# A nanobody against a Bacteroidota helix-turn-helix domain protein

The starting design was a 122-residue nanobody (VHH) modelled against a mostly helical surface of a helix-turn-helix domain protein from Bacteroidota.

Target sequence: MDAIQNTKEKDTTWLEDAKWRQANAEWLDLSAAIAIKILRYLREHKTTQKELADRLGFSPQYVNKIVKGSENLTLETICKIQKALGIIIIEVPGFMHKDELEPELPLSDNYTL

Starting nanobody: QVQLVESGGGLVQAGGSLRLSCAASGRSISGYDVGWFRQAPGKERDIVAAIFAGGGGTYYADSVKGRFTISRDNAKNTVYLQMNSLKPEDTAVYYCNAAEFGGSFDPGGSSWGQGTQVTVSS

Backbone model:
């Protein structure tokens, strides 16, 4: 009946998806990389997503969404995950956690180089 | 920084097979954990499989377990996704992305490519 309309609707959806992806590429790259790091940890430590959810105080559904790799995570959520797993997921050049490290370096000098 | 280029997509009938390639340049892929992701029309991008550096094993989403196999060839600097028993629901643009093993994430280390289209007709 409406094969042409269906084709136009699918074409519009593909185009809209592509535009959105390009506009959001930088944080989507980070989200994907973070998901990969979490999945690696879970495999190495034979930890389930449910066990991770329990540690974090998150729902299992939310942890599953995080590891799918498209969640726009807050810095607070990233920090909670890092603390719960005892790993570093993301760093800013020149930034060091108070509990982990020696004297701080100037953040802006390292970043701009 | 590592550059990743996806290839190997195409049109295939349900039940068919395709092998996707994620070819790396700029740096050796051997130090990276690599994930394959896909995005169907109107859906979010989801991980389908990952292979971990240093013999760390693999991960598969429930929807593809037993049908897809991820593998690494460090000599060719390439990660593959062998897709068997394809279903129309596997229709998507497929992307690879990488995270450096053994340390902090390098935000300049990889970026999404154009992806490779997989279309599975019924």
């Amino acid at each position: 009946m409406d094969a042409i309309q269906n084709t136009k609707e699918k074409d519009t959806t593909w185009l809209e998806d592509a535009k959105w992806r390009q506009a959001n590429a930088e944080w989507l790259d980070l989200s994907a990389a973070i998901a990969i790091k979490i999945l690696r940890y879970l495999r190495e430590h034979k930890t389930t997503q449910k066990e991770l959810a329990d540690r974090l105080g998150f729902s299992p559904q939310y942890v599953n969404k995080i590891v799918k790799g498209s969640e726009n995570l807050t810095l607070e959520t990233i920090c909670k995950i890092q603390k719960a797993l005892g790993i570093i997921i993301i760093e800013v050049p020149g930034f060091m956690h108070k509990d982990e490290l020696e004297p701080e370096l100037p953040l802006s000098d390292n970043y701009t180089l | 920084q590592v550059q990743l280029v996806e290839s190997g997509g195409g049109l295939v009938q349900a039940g068919g097979s395709l092998r996707l390639s994620c070819a790396a340049s700029g740096r050796s892929i051997s130090g990276y954990d690599v994930g394959w992701f896909r995005q169907a029309p109107g859906k979010e991008r989801d991980i389908v499989a990952a292979i971990f550096a240093g013999g760390g094993g693999t991960y598969y989403a429930d929807s593809v377990k037993g049908r897809f196999t991820i593998s690494r060839d460090n000599a060719k600097n390439t990660v593959y996704l062998q897709m068997n028993s394809l279903k129309p629901e596997d229709t998507a643009v497929y992307y690879c992305n990488a995270a450096e093993f053994g340390g902090s994430f390098d935000p300049g280390g990889s970026s999404w490519g154009q992806g490779t289209q997989v279309t599975v007709s019924s």

Nothing was measured: all structures and outcomes here came from prediction. Residues are numbered sequentially along each chain, not by an antibody scheme.

The nanobody used both its framework and its binding loops, the CDRs. Its framework residues Phe37 and Ile47 covered a nonpolar strip formed by target Ala32, Ile36 and Leu39, while its Gln39 and Tyr95 hydrogen-bonded to target Arg21. All three loops converged on target Arg40, and CDR3 also ran past target Lys37, Ala33, Leu30 and Asp29.

## The loops around target Arg40 and Lys37

Trial 1 combined p.Asp33Gly in CDR1, p.Phe52Leu in CDR2 and p.Gly103Ala in CDR3, and predicted binding was far weaker than for the starting design. Binder Asp33 had formed a salt bridge with target Arg40, binder Phe52 had rested against target Leu39, Arg40 and Arg43, and the binder's Gly103 backbone had hydrogen-bonded to target Lys37. The variant could not be placed reliably, and no single substitution could be blamed.

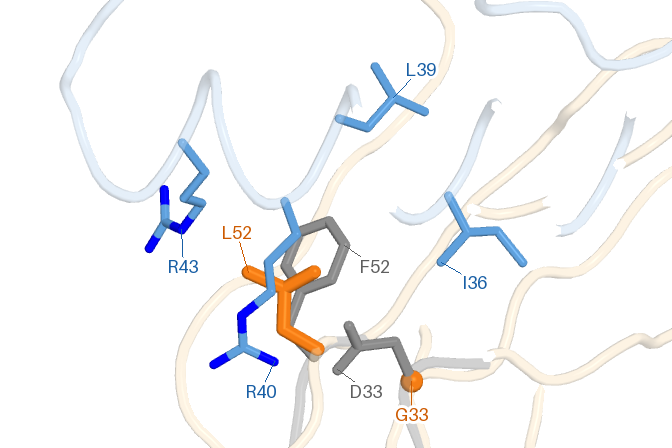
Substitutions p.Phe52Leu and p.Asp33Gly by target Ile36, Leu39, Arg40 and Arg43, with old side chains gray, new ones orange and target residues blue. These views use one predicted model apiece and draw its polar contacts as dashes; the discussion ignores those that don't recur across predictions.

Trial 2 made p.Asp33Lys alone, and predicted affinity fell steeply. The aspartate had touched target Ile36 as well as pairing with Arg40, whereas the lysine variant had no dependable pose. Reversing the charge probably turned attraction to that arginine into repulsion.

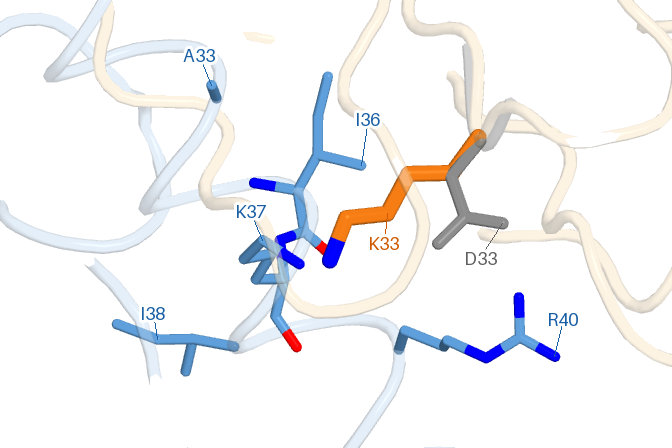
Substitution p.Asp33Lys with target Ile36, Lys37 and Arg40.

Trial 3 paired p.Phe52Trp with p.Ala53Glu in CDR2 and was less likely to bind, by the model. Tryptophan kept the contacts with target Leu39, Arg40 and Arg43. Binder position 53 exchanged a backbone hydrogen bond to target Arg40 for a salt bridge, while binder Gly56 lost its backbone hydrogen bond to target Arg43. The larger side chains may have displaced the loop, at a cost the new charge pair did not repay.

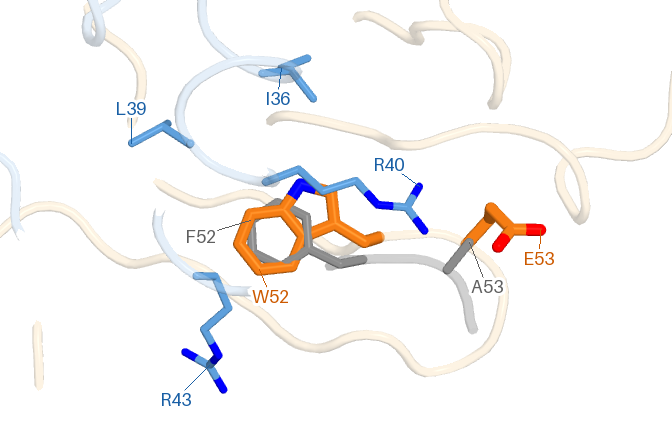
Substitutions p.Phe52Trp and p.Ala53Glu with target Leu39, Arg40 and Arg43.

Trial 4 placed p.Ser104Gly, p.Pro107Val and p.Ser110Gly in CDR3, giving much weaker predicted binding. Binder Ser104 had lain against target Glu91, while binder Pro107 and Ser110 had only grazed target Leu30 and Asp29, respectively. No trustworthy complex emerged. Removing a proline and adding glycines may have left the loop too flexible to hold its shape.

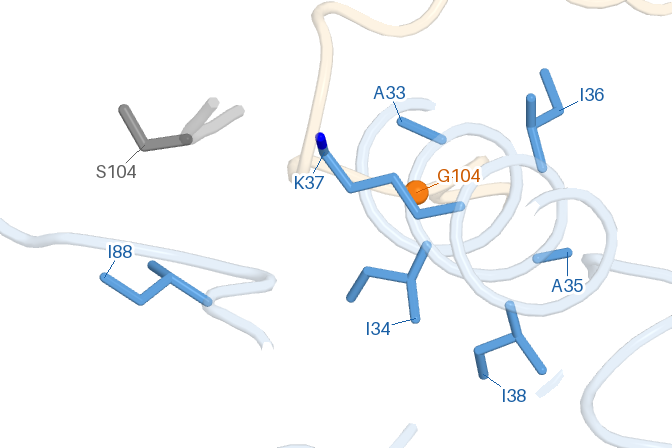
Substitution p.Ser104Gly with target Ala33, Lys37 and Ile88.

## CDR2 and its neighbours at target Leu39 and Arg43

In trial 5, p.Phe52Ser, p.Thr58Glu and p.Ser111Arg sharply lowered predicted affinity. Serine removed the ring that had covered target Leu39 and the nearby arginines. Binder Thr58 in CDR2 and Ser111 in CDR3 had made only marginal contact with target Arg43 and Asp29. Loss of the ring was thus a plausible cause, although it was not isolated and the new pose was uncertain.

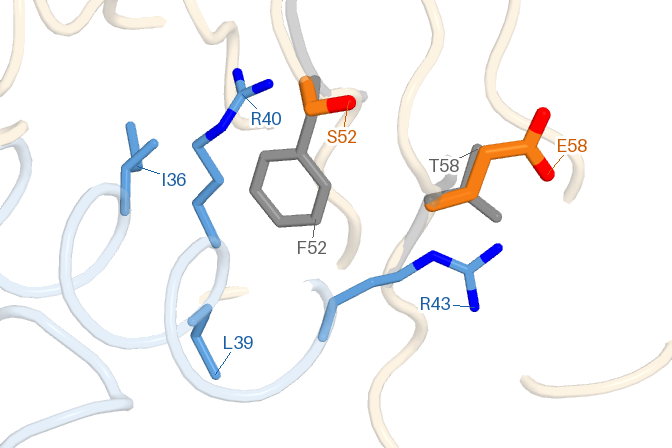
Substitutions p.Phe52Ser and p.Thr58Glu with target Leu39, Arg40 and Arg43.

Trial 6 combined p.Phe52Met, p.Phe101Tyr and p.Ser104Arg, and the model rated it far less likely to bind. Both phenylalanines had leaned on target Arg40, and the serine on target Glu91; the new contacts could not be established. Methionine lacks a flat ring, and arginine added bulk and positive charge to a loop near target Lys37. Either could have contributed, as could the tyrosine hydroxyl.

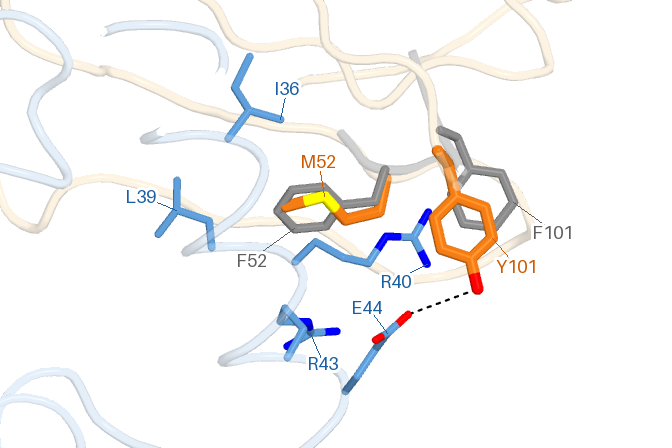
Substitutions p.Phe52Met and p.Phe101Tyr with target Leu39, Arg40, Arg43 and Glu44.

Trial 7 tested p.Phe52Glu by itself, and predicted binding became far weaker. The model found no convincing placement, even though an acid might seem suited to target Arg40 and Arg43. This suggested that the position needed a broad nonpolar face to lie against target Leu39 and the arginine side chains.

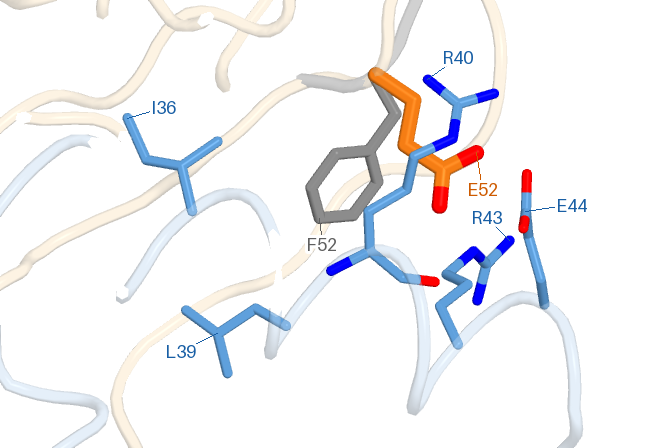
Substitution p.Phe52Glu with target Leu39, Arg40 and Arg43.

Trial 8 introduced p.Gly57Leu and p.Tyr59Leu in CDR2 with p.Asn97Tyr in CDR3; predicted affinity fell a long way. Binder Gly57 had brushed target Arg43, binder Tyr59 had covered target Leu39, and binder Asn97 had hydrogen-bonded to target Asp29 beside Ala32. Crowding or loss of these contacts could have been responsible, but there was no reliable structure to decide. The starting design remained the running best.

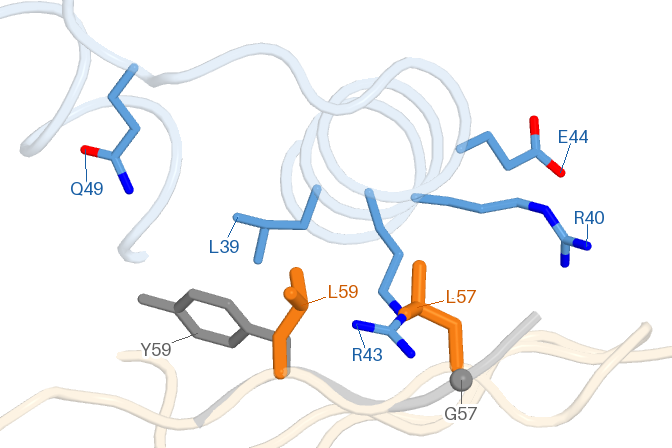
Substitutions p.Tyr59Leu and p.Gly57Leu with target Leu39, Arg43 and Gln49.

## CDR3 along the target helix

Trial 9 made p.Ala99Val, and predicted affinity rose. Valine kept alanine's contacts with target Ala33 and Ile36 and also reached Lys37, although binder Glu100 lost its backbone hydrogen bond to that lysine. A slightly larger nonpolar side chain probably filled the space against the helix better. This variant became the running best.

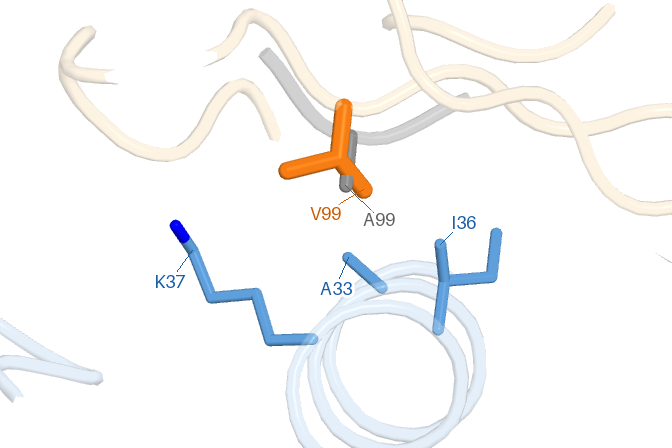
Substitution p.Ala99Val with target Ala33, Ile36 and Lys37.

Trial 10 added p.Phe101Glu and p.Gly109Ser, and predicted binding was stronger. Glutamate still lay along target Arg40 and now formed a salt bridge with it, while binder position 109 had no lasting contact before or after. In the framework, Glu44 and Arg45 gained contact with target Ser70 and Arg21, respectively; binder Asn97 lost touch with target Ala32. The salt bridge seemed the likeliest explanation, though it was not isolated. Both substitutions were carried forward.

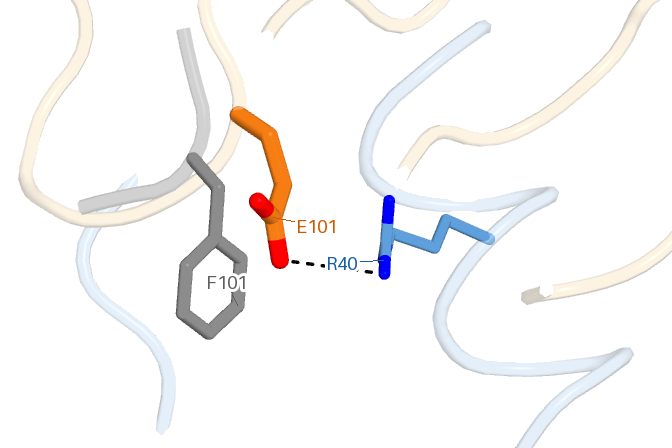
Substitution p.Phe101Glu with target Arg40.

Trial 11 paired p.Gly31Ser in CDR1 with p.Phe105Tyr in CDR3, leaving predicted affinity about the same. Binder position 31 did not steadily engage the target in either form. Tyrosine sat against target Leu30 and Ala33 as phenylalanine had, but lacked the running best's backbone hydrogen bond to target Ile89, apparently at little cost. The pair was not adopted.

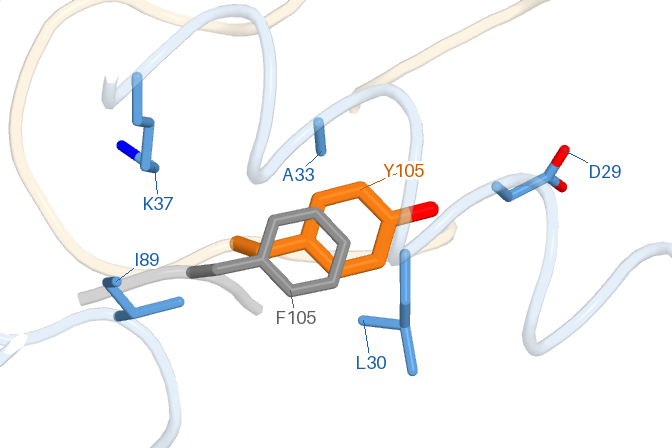
Substitution p.Phe105Tyr with target Leu30, Ala33 and Ile89.

Trial 12, p.Ser104Leu, made the design less likely to bind, by the model. In the running best, the serine both touched and hydrogen-bonded to target Glu91. Leucine kept the contact without the bond, so a nonpolar group was probably a poorer partner for that carboxylate.

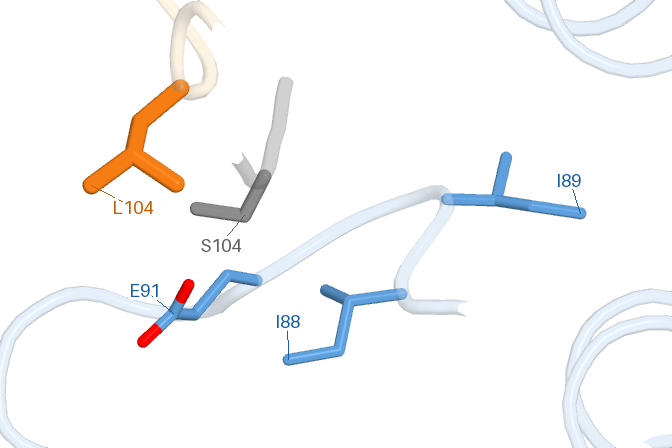
Substitution p.Ser104Leu with target Ile88, Ile89 and Glu91.

Trial 13 combined p.Asp33Ser, p.Glu101Phe and p.Ser104Asp, and predicted binding was much weaker. Both acids that had paired with target Arg40 were gone, and a negative charge replaced the serine beside target Glu91. Lost attraction and new repulsion were reasonable explanations, but the model did not settle on a pose that could distinguish them.

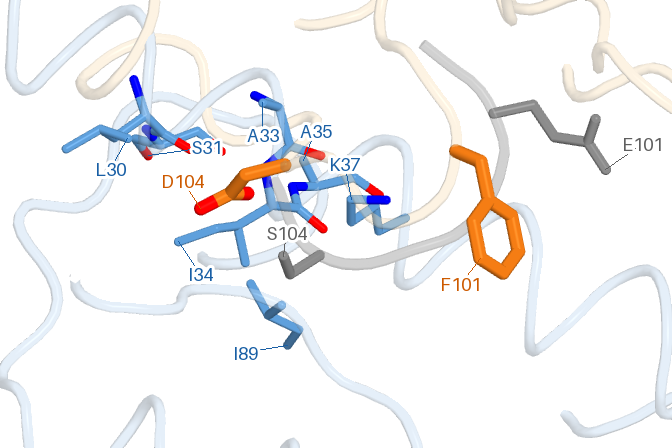
Substitutions p.Glu101Phe and p.Ser104Asp with target Leu30, Ala33, Lys37 and Ile89.

With p.Phe105Gly in trial 14, predicted affinity was essentially unchanged. Glycine only skimmed target Ala33 and lost the contact with target Leu30 and the backbone bond to Ile89. The framework also lost some contact with target Trp14 and Arg21. The contacts did not explain this tolerance, but the ring appeared dispensable. The running best was retained.

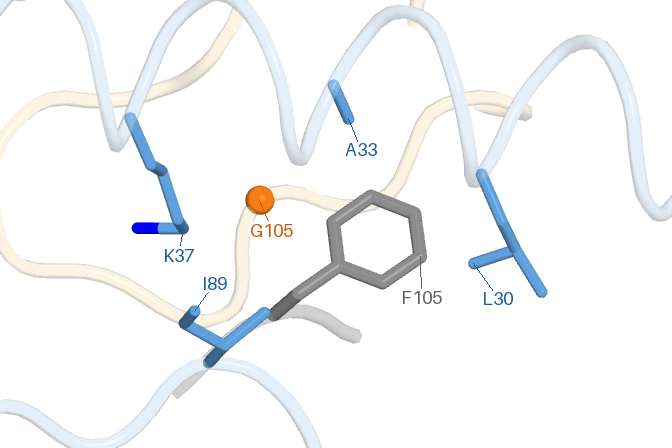
Substitution p.Phe105Gly with target Leu30, Ala33, Lys37 and Ile89.

## Where CDR2 and CDR3 meet

Trial 15 made p.Tyr59Asp and p.Glu101Ser, and predicted affinity fell. Aspartate scarcely reached target Leu39, which tyrosine had covered, and serine touched target Arg40 without a salt bridge. Binder Gly56 and Thr58 gained backbone hydrogen bonds to target Arg43, while binder Glu44 left target Ser70. The new bonds apparently could not offset the losses, though either substitution might have dominated.

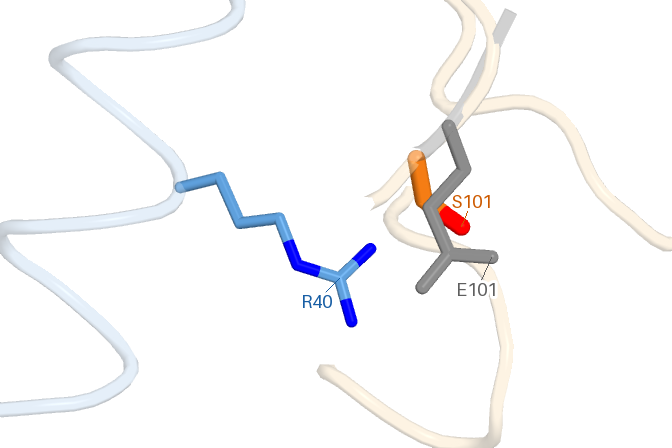
Substitution p.Glu101Ser with target Arg40.

Trial 16 brought together p.Phe52Trp, p.Glu100Gln and p.Gly102Ala, with weaker predicted binding as the result. Tryptophan kept the old ring's contacts and hydrogen-bonded to the backbone of target Ile36. Binder Gln100 and Gly56 gained backbone hydrogen bonds to target Lys37 and Arg43, respectively, while binder position 102 stayed at the fringe of that lysine. Binder Asp33 gained a salt bridge to target Lys37 but left target Ile36. As in trial 3, tryptophan may have disturbed the fit of neighbouring residues, although it was never tested alone.

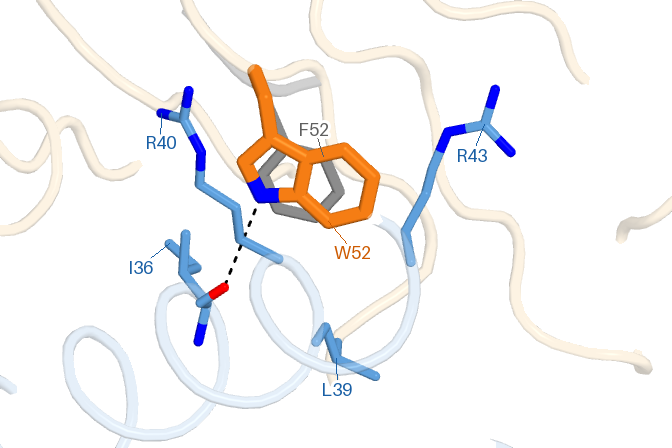
Substitution p.Phe52Trp with target Ile36, Leu39, Arg40 and Arg43.

## CDR3 beside target Lys37

Trial 17 combined p.Gly31Ser, p.Glu100Leu and p.Phe105Tyr and was more likely to bind, by the model. Binder Ser31 and Tyr105 behaved as in trial 11, where the pair had made no clear difference to the same running best. That pointed to binder Leu100, at least in their company. Yet leucine, like the glutamate before it, only grazed target Lys37, so the contacts did not explain the gain. All three substitutions were carried forward.

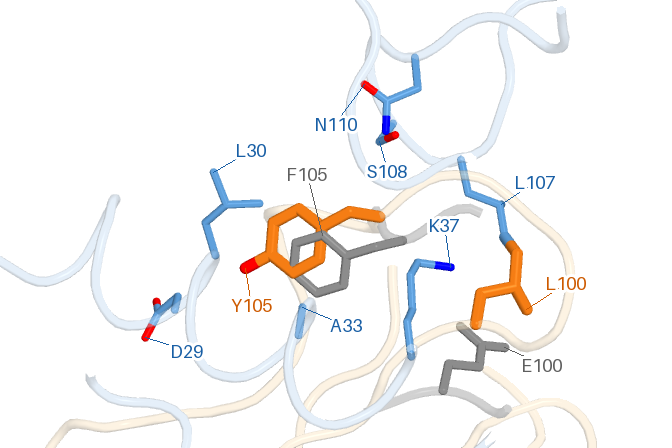
Substitutions p.Phe105Tyr and p.Glu100Leu with target Leu30, Ala33 and Lys37.

Trial 18 tested p.Gly103Ala, and predicted binding held roughly level. The backbone hydrogen bond to target Lys37 survived, and binder Glu101 no longer sat close to the like charge of target Glu44. Tolerance of the methyl group suggested that the other substitutions had caused the fall in trial 1, although the background differed. The alanine was not kept.

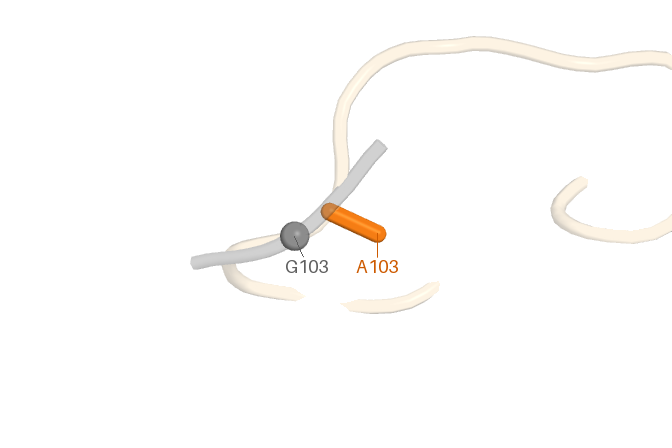
Substitution p.Gly103Ala in close-up.

## The whole interface

The best design overall came from trial 17, with far stronger predicted binding than the start. It carried p.Gly31Ser, p.Ala99Val, p.Glu100Leu, p.Phe101Glu, p.Phe105Tyr and p.Gly109Ser.

Final nanobody: QVQLVESGGGLVQAGGSLRLSCAASGRSISSYDVGWFRQAPGKERDIVAAIFAGGGGTYYADSVKGRFTISRDNAKNTVYLQMNSLKPEDTAVYYCNAVLEGGSYDPGSSSWGQGTQVTVSS

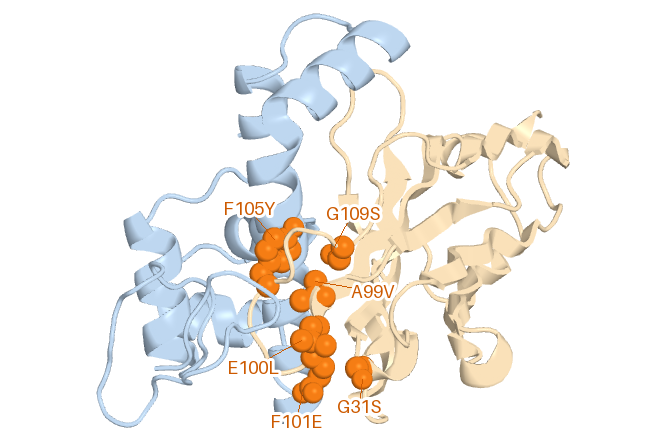
The final complex, with the target pale blue, the binder pale orange and side chains that differ from the start as orange spheres.

The predictions favored a binder that flanked target Arg40 with acids while covering the adjacent nonpolar helix surface. Binder Asp33 and Glu101 supplied the charges, and binder Phe52 and Tyr59 laid aromatic rings against target Leu39. The evidence was firmest at binder positions 33 and 52, which were each changed alone.

In CDR3, the model favored valine at 99 against target Ala33, leucine at 100 for reasons the contacts left open, and a small hydrogen-bonding serine at 104 beside target Glu91. Binder position 103 tolerated alanine, and 105 tolerated tyrosine or glycine. The framework contacts through Phe37, Ile47, Tyr95 and Trp112 remained in the final design but were never tested.

The changes to avoid, by these predictions, were a positive charge at binder position 33, an acid at 52 and a bulky nonpolar residue at 104. Every other replacement of binder Phe52, and the set of substitutions expected to loosen CDR3, also fared poorly, though only combinations were tried. Extra salt bridges or hydrogen bonds did not by themselves ensure stronger predicted binding.